Biochemist: The target is a gingipain domain-containing protein.

Its sequence is: MHGSEETKYWYGQKGGNYPVAFSPENLNDVNCSNAVIFSEACYGANIINKNISEAISLKFLERKAICVVASTKIAYGPSEPPSTDADLLGKLFFEEIINKESFGIALMKAKQNFVVESSKKGYLDSTEKKTLIEFVLYGDPDLTI

The starting minibinder is: MEAELEDLPDGVKVAYVYAKNVEVTVVKDKDGNLFIEISPAENESKPSFSELEEEIFEAIAIAKKLFN

Folding the sequences together gives this model.
């Protein structure tokens, strides 16, 4: 109980706020070397939504990210912001990552722990089942940070 | 876009970057490992691929500048 939520979101006072102007020229210089990404941003209402998520994930790999776990949506109605279910899965994933699990095992354990937490009410609902199947790992699952 | 920087114990830095279509959280630990979480922004929007790509990678660039 302790630590899972707190470990990912360390307690601390808010630091300084830095309003920064958006600048498109920075786009070409972004190196994501060895970054581990969890992406809930899944937009669109059709097969392009899955293609958009995959394209973004491949852009991370091009920029040297070591692991991307991203939501995919397959051809159905307009997408909405992910539920707290996706936030929970992401927290569980990063907890395993910082404990040095391989990326594949980290995702597997995150999904197992998600089921344990979500099924305390006696069943998994349709949104929880969708969350379990819609996140895909890009990269070598045997690597660690 | 707007950003917040937090300095946490053990040399960890966290940047929260708020863009039109996404919220990007970048964590840099003491060893230099980078952990990035991407979430939809609270407003209702349907961004194009180009808008997402620009916002996501600009947000990461901003975070990295703030860490330095």
């Amino acid at each position: 109980m302790h630590g899972s939520e707190e470990t990912k979101y360390w307690y601390g006072q808010k630091g300084g706020n830095y309003p920064v102007a958006f600048s498109p020229e920075n786009l070409n210089d972004v190196n994501c070397s060895n970054a581990v990404i969890f992406s809930e941003a899944c937009y669109g209402a059709n097969i392009i939504n899955k293609n958009i998520s995959e394209a973004i994930s491949l852009k991370f790999l091009e920029r040297k990210a070591i692991c991307v776990v991203a939501s995919t949506k397959i051809a159905y109605g307009p997408s909405e912001p992910p539920s707290t279910d996706a936030d929970l899965l992401g927290k569980l994933f990063f907890e395993e990552i910082i404990n040095k699990e391989s990326f594949g095992i980290a995702l597997m354990k995150a999904k197992q722990n998600f089921v344990v937490e979500s099924s305390k009410k006696g069943y998994l609902d349709s949104t929880e089942k969708k969350t379990l199947i819609e996140f895909v790992l890009y990269g070598d699952p045997d690597l660690t940070i | 876009m707007e950003a917040e920087l937090e300095d946490l114990p053990d040399g960890v830095k966290v940047a929260y970057v708020y863009a039109k279509n996404v919220e990007v959280t970048v964590v840099k630990d003491k060893d230099g490992n980078l952990f990035i979480e991407i979430s939809p922004a609270e407003n209702e929007s349907k961004p194009s691929f180009s808008e997402l790509e620009e916002e996501i990678f600009e947000a990461i660039a901003i975070a990295k500048k703030l860490f330095n």

All structures and effects on binding here are a prediction model's presumably reasonable guesses, not measurements.

What happens in the first trial, F57Y/E58L in the binder's helix?

Structural biologist: The pair is predicted to impair binding severely. Y57 keeps the phenylalanine's contacts with target V30, C32, K59, F60 and R63, and adds a hydrogen bond to the F60 backbone. L58 still touches target F22 but loses the glutamate's hydrogen bonds to S23 and N26. Either substitution could be responsible. The starting design remains the parent, the best design so far, on which each trial builds.

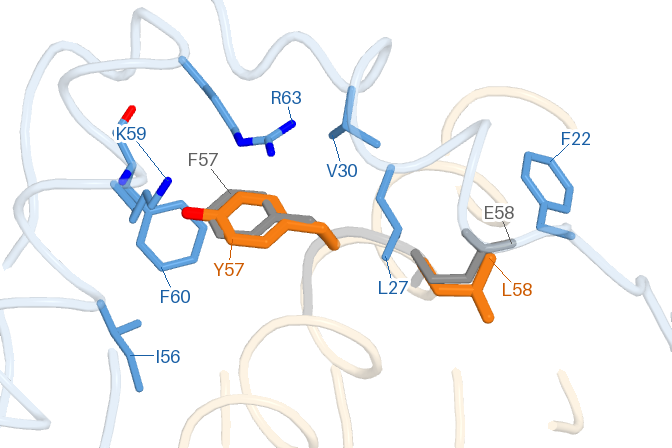
F57Y/E58L near target F22, V30, K59, F60 and R63, with old side chains gray, new ones orange and target residues blue. The close-ups each come from a single predicted structure, whose polar contacts are dashed; only those that persist from model to model count as bonds in the text.

Biochemist: What about E53K/E54D, in the same helix?

Structural biologist: This is predicted to diminish binding. Binder E53 forms a salt bridge with target K59, whereas lysine puts a like charge there. The shorter D54 only grazes target L27. The binder also shifts, and its N-terminus loses backbone hydrogen bonds to target Y18 and V20. Charge repulsion is a plausible cause, though this trial cannot separate the substitutions.

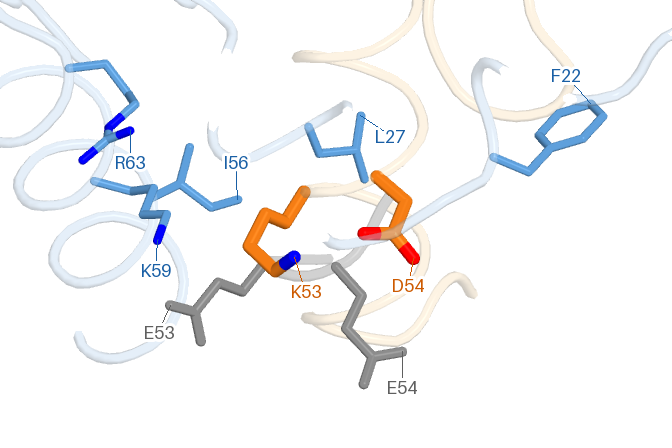
E53K/E54D with target F22, L27, I56, K59 and R63.

Biochemist: And E53A by itself?

Structural biologist: Alanine is predicted to impair binding. The salt bridge to target K59 disappears, and the small side chain finds no lasting contact. Since no positive charge is introduced, the glutamate seems useful in its own right beside this basic patch.

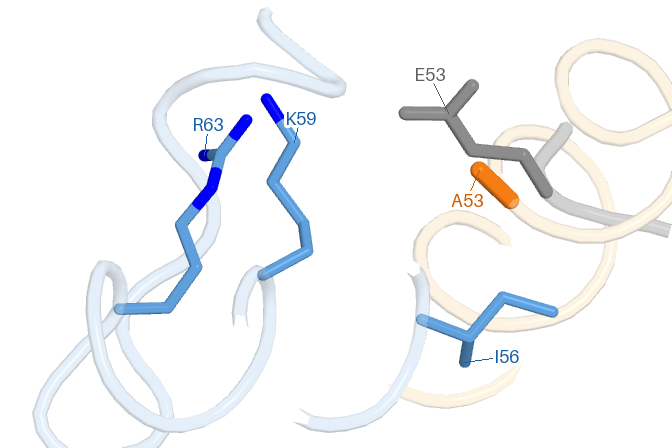
E53A beside target I56, K59 and R63.

Biochemist: How does I36F fare, in the binder's fourth strand?

Structural biologist: It is predicted to diminish binding greatly. In the parent, I36 pairs its backbone with target V36 and F38 and rests its side chain on I37. With phenylalanine, the binder cannot be placed reliably, so there are no new contacts to compare. The larger ring may not fit where the strands pair.

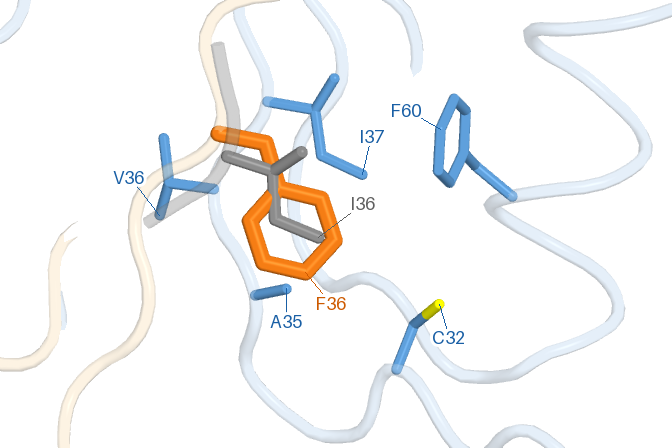
I36F with target C32, A35, V36, I37 and F60.

Biochemist: What does A3M/E37N do?

Structural biologist: Predicted binding stays about the same. In the binder's first strand, M3 trades a backbone hydrogen bond with target Y18 for packing against it. In the fourth, N37 removes a negative charge close to target E40 and D87 but makes little contact. Binder E4 also loses its salt bridge to target K14. Gains and losses may cancel, and neither substitution is kept.

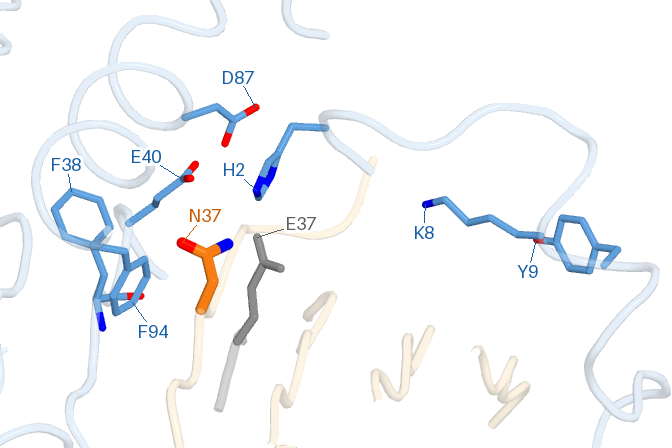
E37N near target F38, E40, D87 and F94.

Biochemist: And I38M, one residue along that strand?

Structural biologist: It is predicted to leave binding essentially unchanged, so the parent stays. Like isoleucine, methionine makes backbone hydrogen bonds with target F38 and E40 and lies against S39 and F60. A flexible hydrophobic chain can apparently do the same job here.

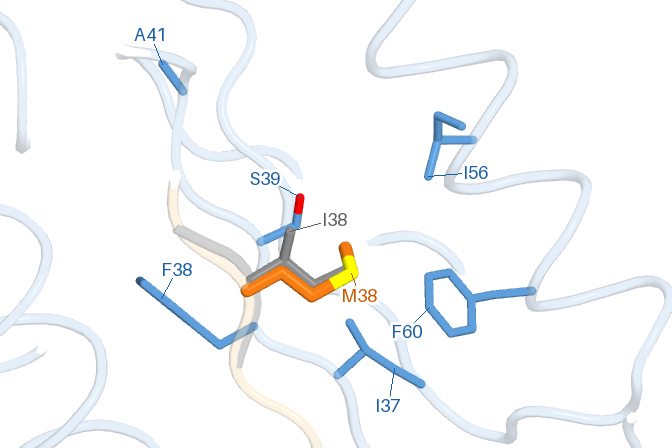
I38M among target I37, F38, S39 and F60.

Biochemist: Back in the helix, what comes of F57S?

Structural biologist: That substitution is predicted to impair binding sharply. Phenylalanine spans target V30, C32, K59, F60 and R63, while serine reaches only V30. Lysine and arginine have long hydrocarbon stems, so this patch offers more nonpolar surface than its charges suggest. A small polar residue probably leaves much of it uncovered.

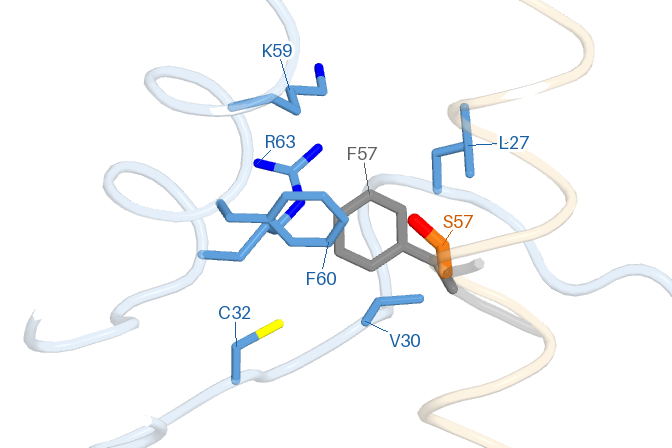
F57S facing target V30, C32, K59, F60 and R63.

Biochemist: What does E54D do alone?

Structural biologist: No appreciable change in binding is predicted, and it is not carried forward. Aspartate keeps both the charge and the contact with target L27. That points to E53K as the likelier cause of the loss in E53K/E54D.

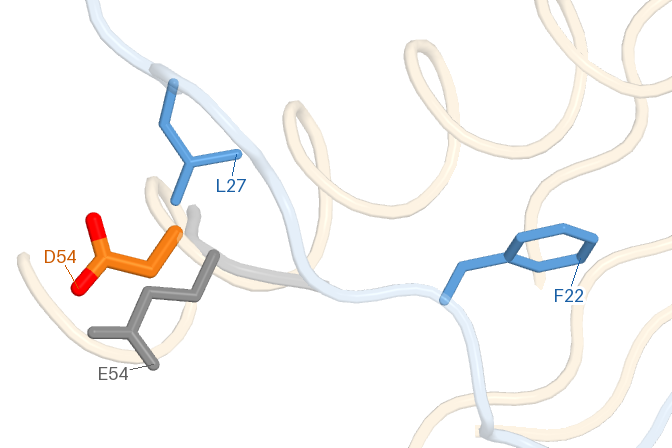
E54D next to target F22 and L27.

Biochemist: How about S45I/F57A?

Structural biologist: Together they are predicted to diminish binding. Binder position 45 lies in a loop and has no consistent target contact as either residue. A57 retains only target V30 from the ring's contacts, again suggesting lost packing. The drop is milder than with F57S, but that could reflect either alanine or the accompanying S45I.

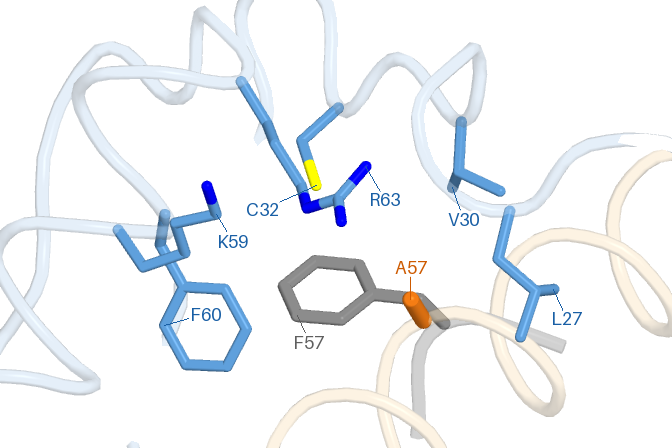
F57A with target V30, C32, K59, F60 and R63.

Biochemist: And F57D?

Structural biologist: Aspartate is predicted to impair binding drastically, and no dependable bound arrangement emerges. It removes the ring that covers target V30, C32 and F60, and presumably puts a charge where shedding water is costly. Nearby target K59 and R63 do not appear to compensate.

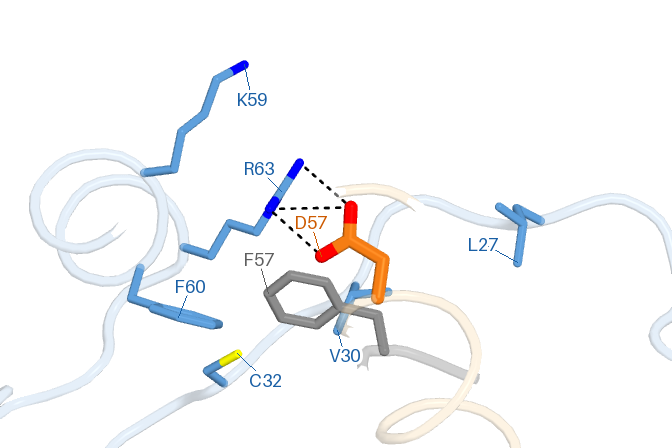
F57D alongside target V30, C32, K59, F60 and R63.

Biochemist: What is the result of F35L, in the fourth strand?

Structural biologist: Leucine is predicted to improve binding. The phenylalanine contacts target F94, I97, I98 and I145. Leucine keeps F94 and I98 and picks up W10 and V36 in place of the others, so a smaller, branched side chain may fit this hydrophobic patch better. Elsewhere, binder D31 gains a salt bridge with target K100. The F35L design becomes the parent.

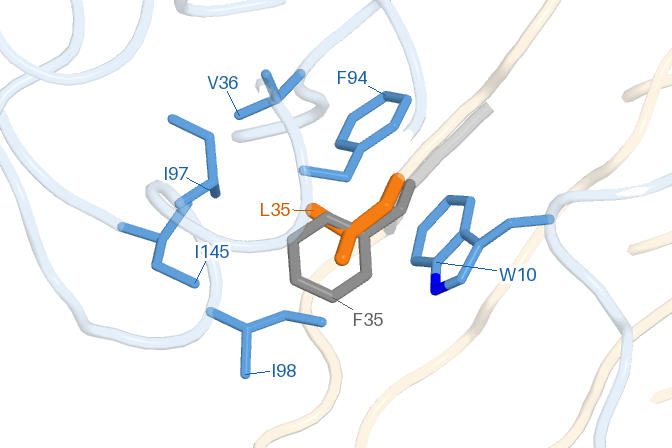
F35L among target W10, V36, F94, I97, I98 and I145.

Biochemist: On that parent, what does V14S/Y16M do?

Structural biologist: Binding is predicted to hold about level. Both positions lie in the binder's second strand. V14 touches target Y9, whereas serine hydrogen-bonds to Q13. Binder Y16 hydrogen-bonds to the target's Y9 backbone and touches G12, whereas methionine meets H2 and Q13. This looks like an even exchange, and the pair is not kept.

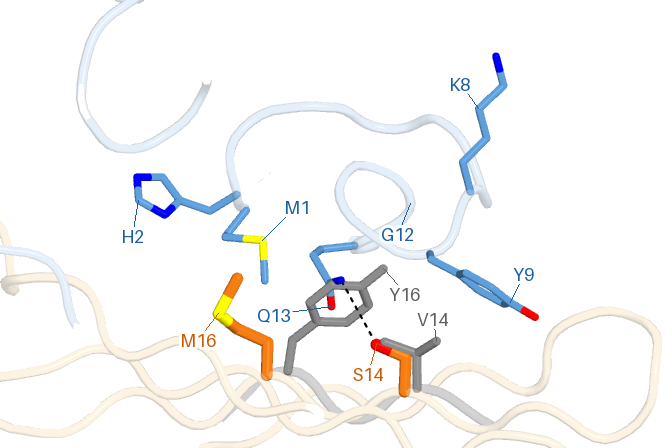
V14S/Y16M near target H2, Y9, G12 and Q13.

Biochemist: And L34V/S45D?

Structural biologist: This combination is predicted to diminish binding. In the fourth strand, V34 preserves leucine's packing with target A35 and its backbone bond to V36, while binder D45, like serine, makes no stable contact. The salt bridge from binder D31 to target K100 is lost, as is the contact of binder V22 with target Y43. Contacts at the substituted positions do not themselves explain the result.

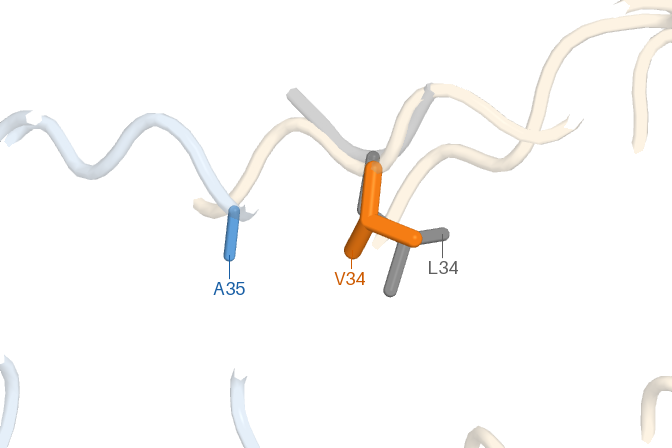
L34V beside target A35.

Biochemist: What about K46R, in the loop before the helix?

Structural biologist: It is predicted to make little difference to binding. Lysine touches target N46, and arginine touches the neighboring A45 instead. One long, positive side chain seems to serve as well as the other, and the parent is unchanged.

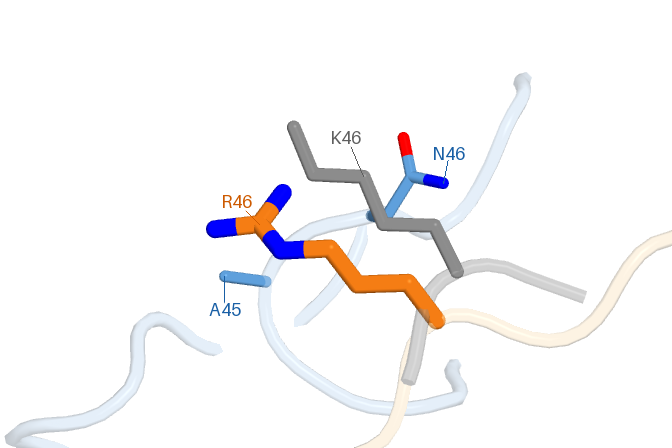
K46R with target A45 and N46.

Biochemist: How does E42Y/E53R turn out?

Structural biologist: The pair is predicted to impair binding. In the binder's loop, Y42 reaches target E80, P81 and P82, where glutamate has no steady partner. But R53 loses the salt bridge to target K59 and only brushes N28. Given E53A, I suspect that losing the acid outweighs the new packing, although E42Y has no trial of its own.

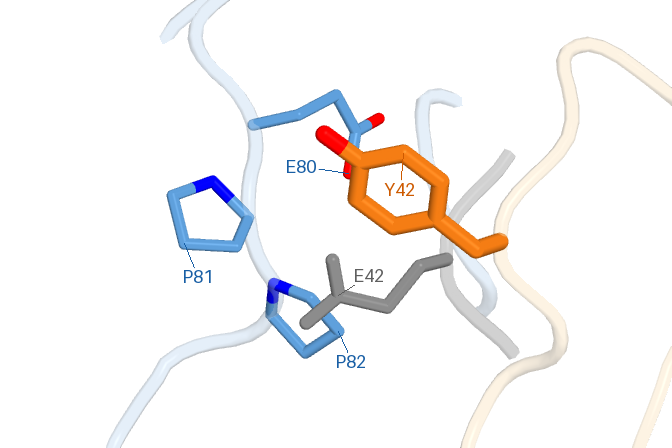
E42Y against target E80, P81 and P82.

Biochemist: And E2I/L8T, in the first strand?

Structural biologist: The predicted effect on binding is roughly neutral, and neither is retained. Binder position 2 only skims target N17 and Y18, whether glutamate or isoleucine. Threonine at 8 gives up leucine's contact with target Y9, which suggests that this contact contributes little.

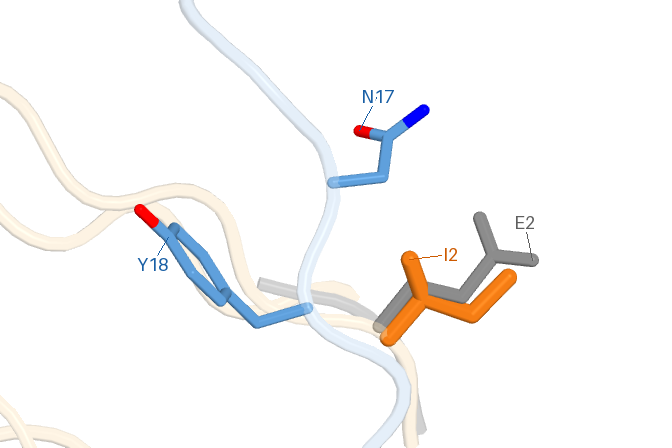
E2I near target N17 and Y18.

Biochemist: What happens with F49V, early in the helix?

Structural biologist: Valine is predicted to diminish binding. The phenylalanine lies across A55, I56 and K59 of a target helix, whereas valine touches only I52. It probably lacks the reach to cover that surface, and its beta-branching is generally less suited to a helix. New contacts elsewhere with target Y11 do not appear to make up for it.

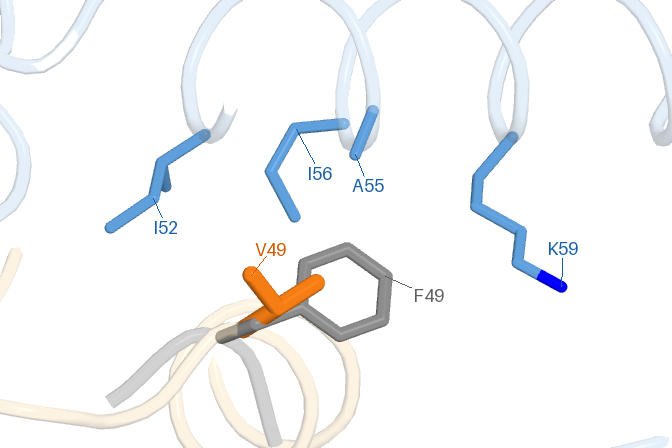
F49V with target I52, A55, I56 and K59.

Biochemist: What does S39R/K46I do?

Structural biologist: These substitutions are predicted to boost binding, and both are kept. In the fourth strand, S39 hardly engages the target, but arginine reaches target D87 and forms a salt bridge. Its charge may also ease the repulsion between binder E37 and target E40 and D87. In the loop, I46 packs against target Y76 in place of lysine's contact with N46, a reasonable setting for a hydrophobic residue. Either or both could supply the gain.

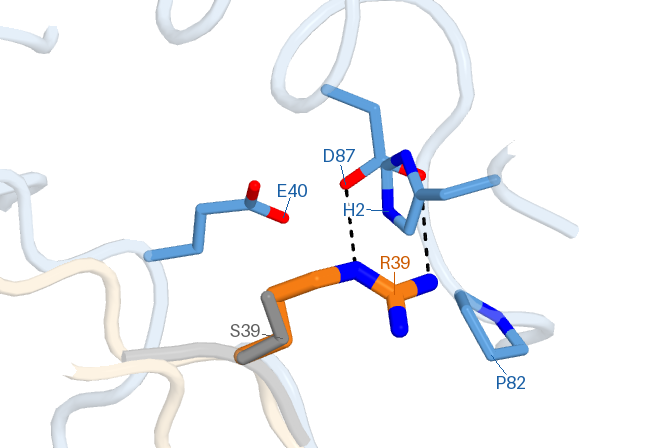
S39R near target H2, E40, P82 and D87.

Biochemist: Which design is best overall?

Structural biologist: The one carrying F35L/S39R/K46I, a combination predicted to improve binding greatly over the start.

Its sequence is: MEAELEDLPDGVKVAYVYAKNVEVTVVKDKDGNLLIEIRPAENESIPSFSELEEEIFEAIAIAKKLFN

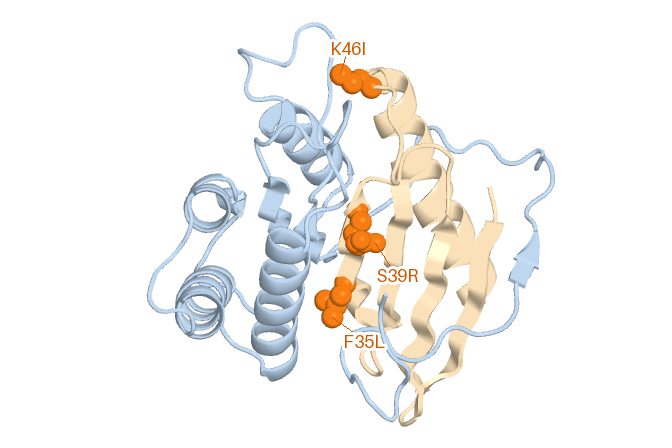
The whole final complex, with the target pale blue, the binder pale orange and the side chains that differ from the start as orange spheres.

Biochemist: So what does this target want from a binder?

Structural biologist: The predictions favor a paired strand backed by a helix. Binder L34, I36 and I38 hydrogen-bond through their backbones to target V36, F38 and E40. Along that binder strand, position 36 prefers isoleucine to a bulky phenylalanine, 38 accepts isoleucine or methionine, and 35 does better with leucine than phenylalanine against target W10, V36 and F94. Arginine at 39, facing target D87, and isoleucine at 46, on target Y76, are favored as a pair.

In the binder's helix, the predictions favor phenylalanine at both 49 and 57, covering the target's surface around I56, V30 and F60, and glutamate at 53 near target K59 and R63. The substitutions tried in the binder's first two strands seem to matter less. What the predictions suggest avoiding is shrinking either helix phenylalanine, placing a small polar or acidic residue at 57, removing or reversing the charge at 53, and crowding the strand at 36.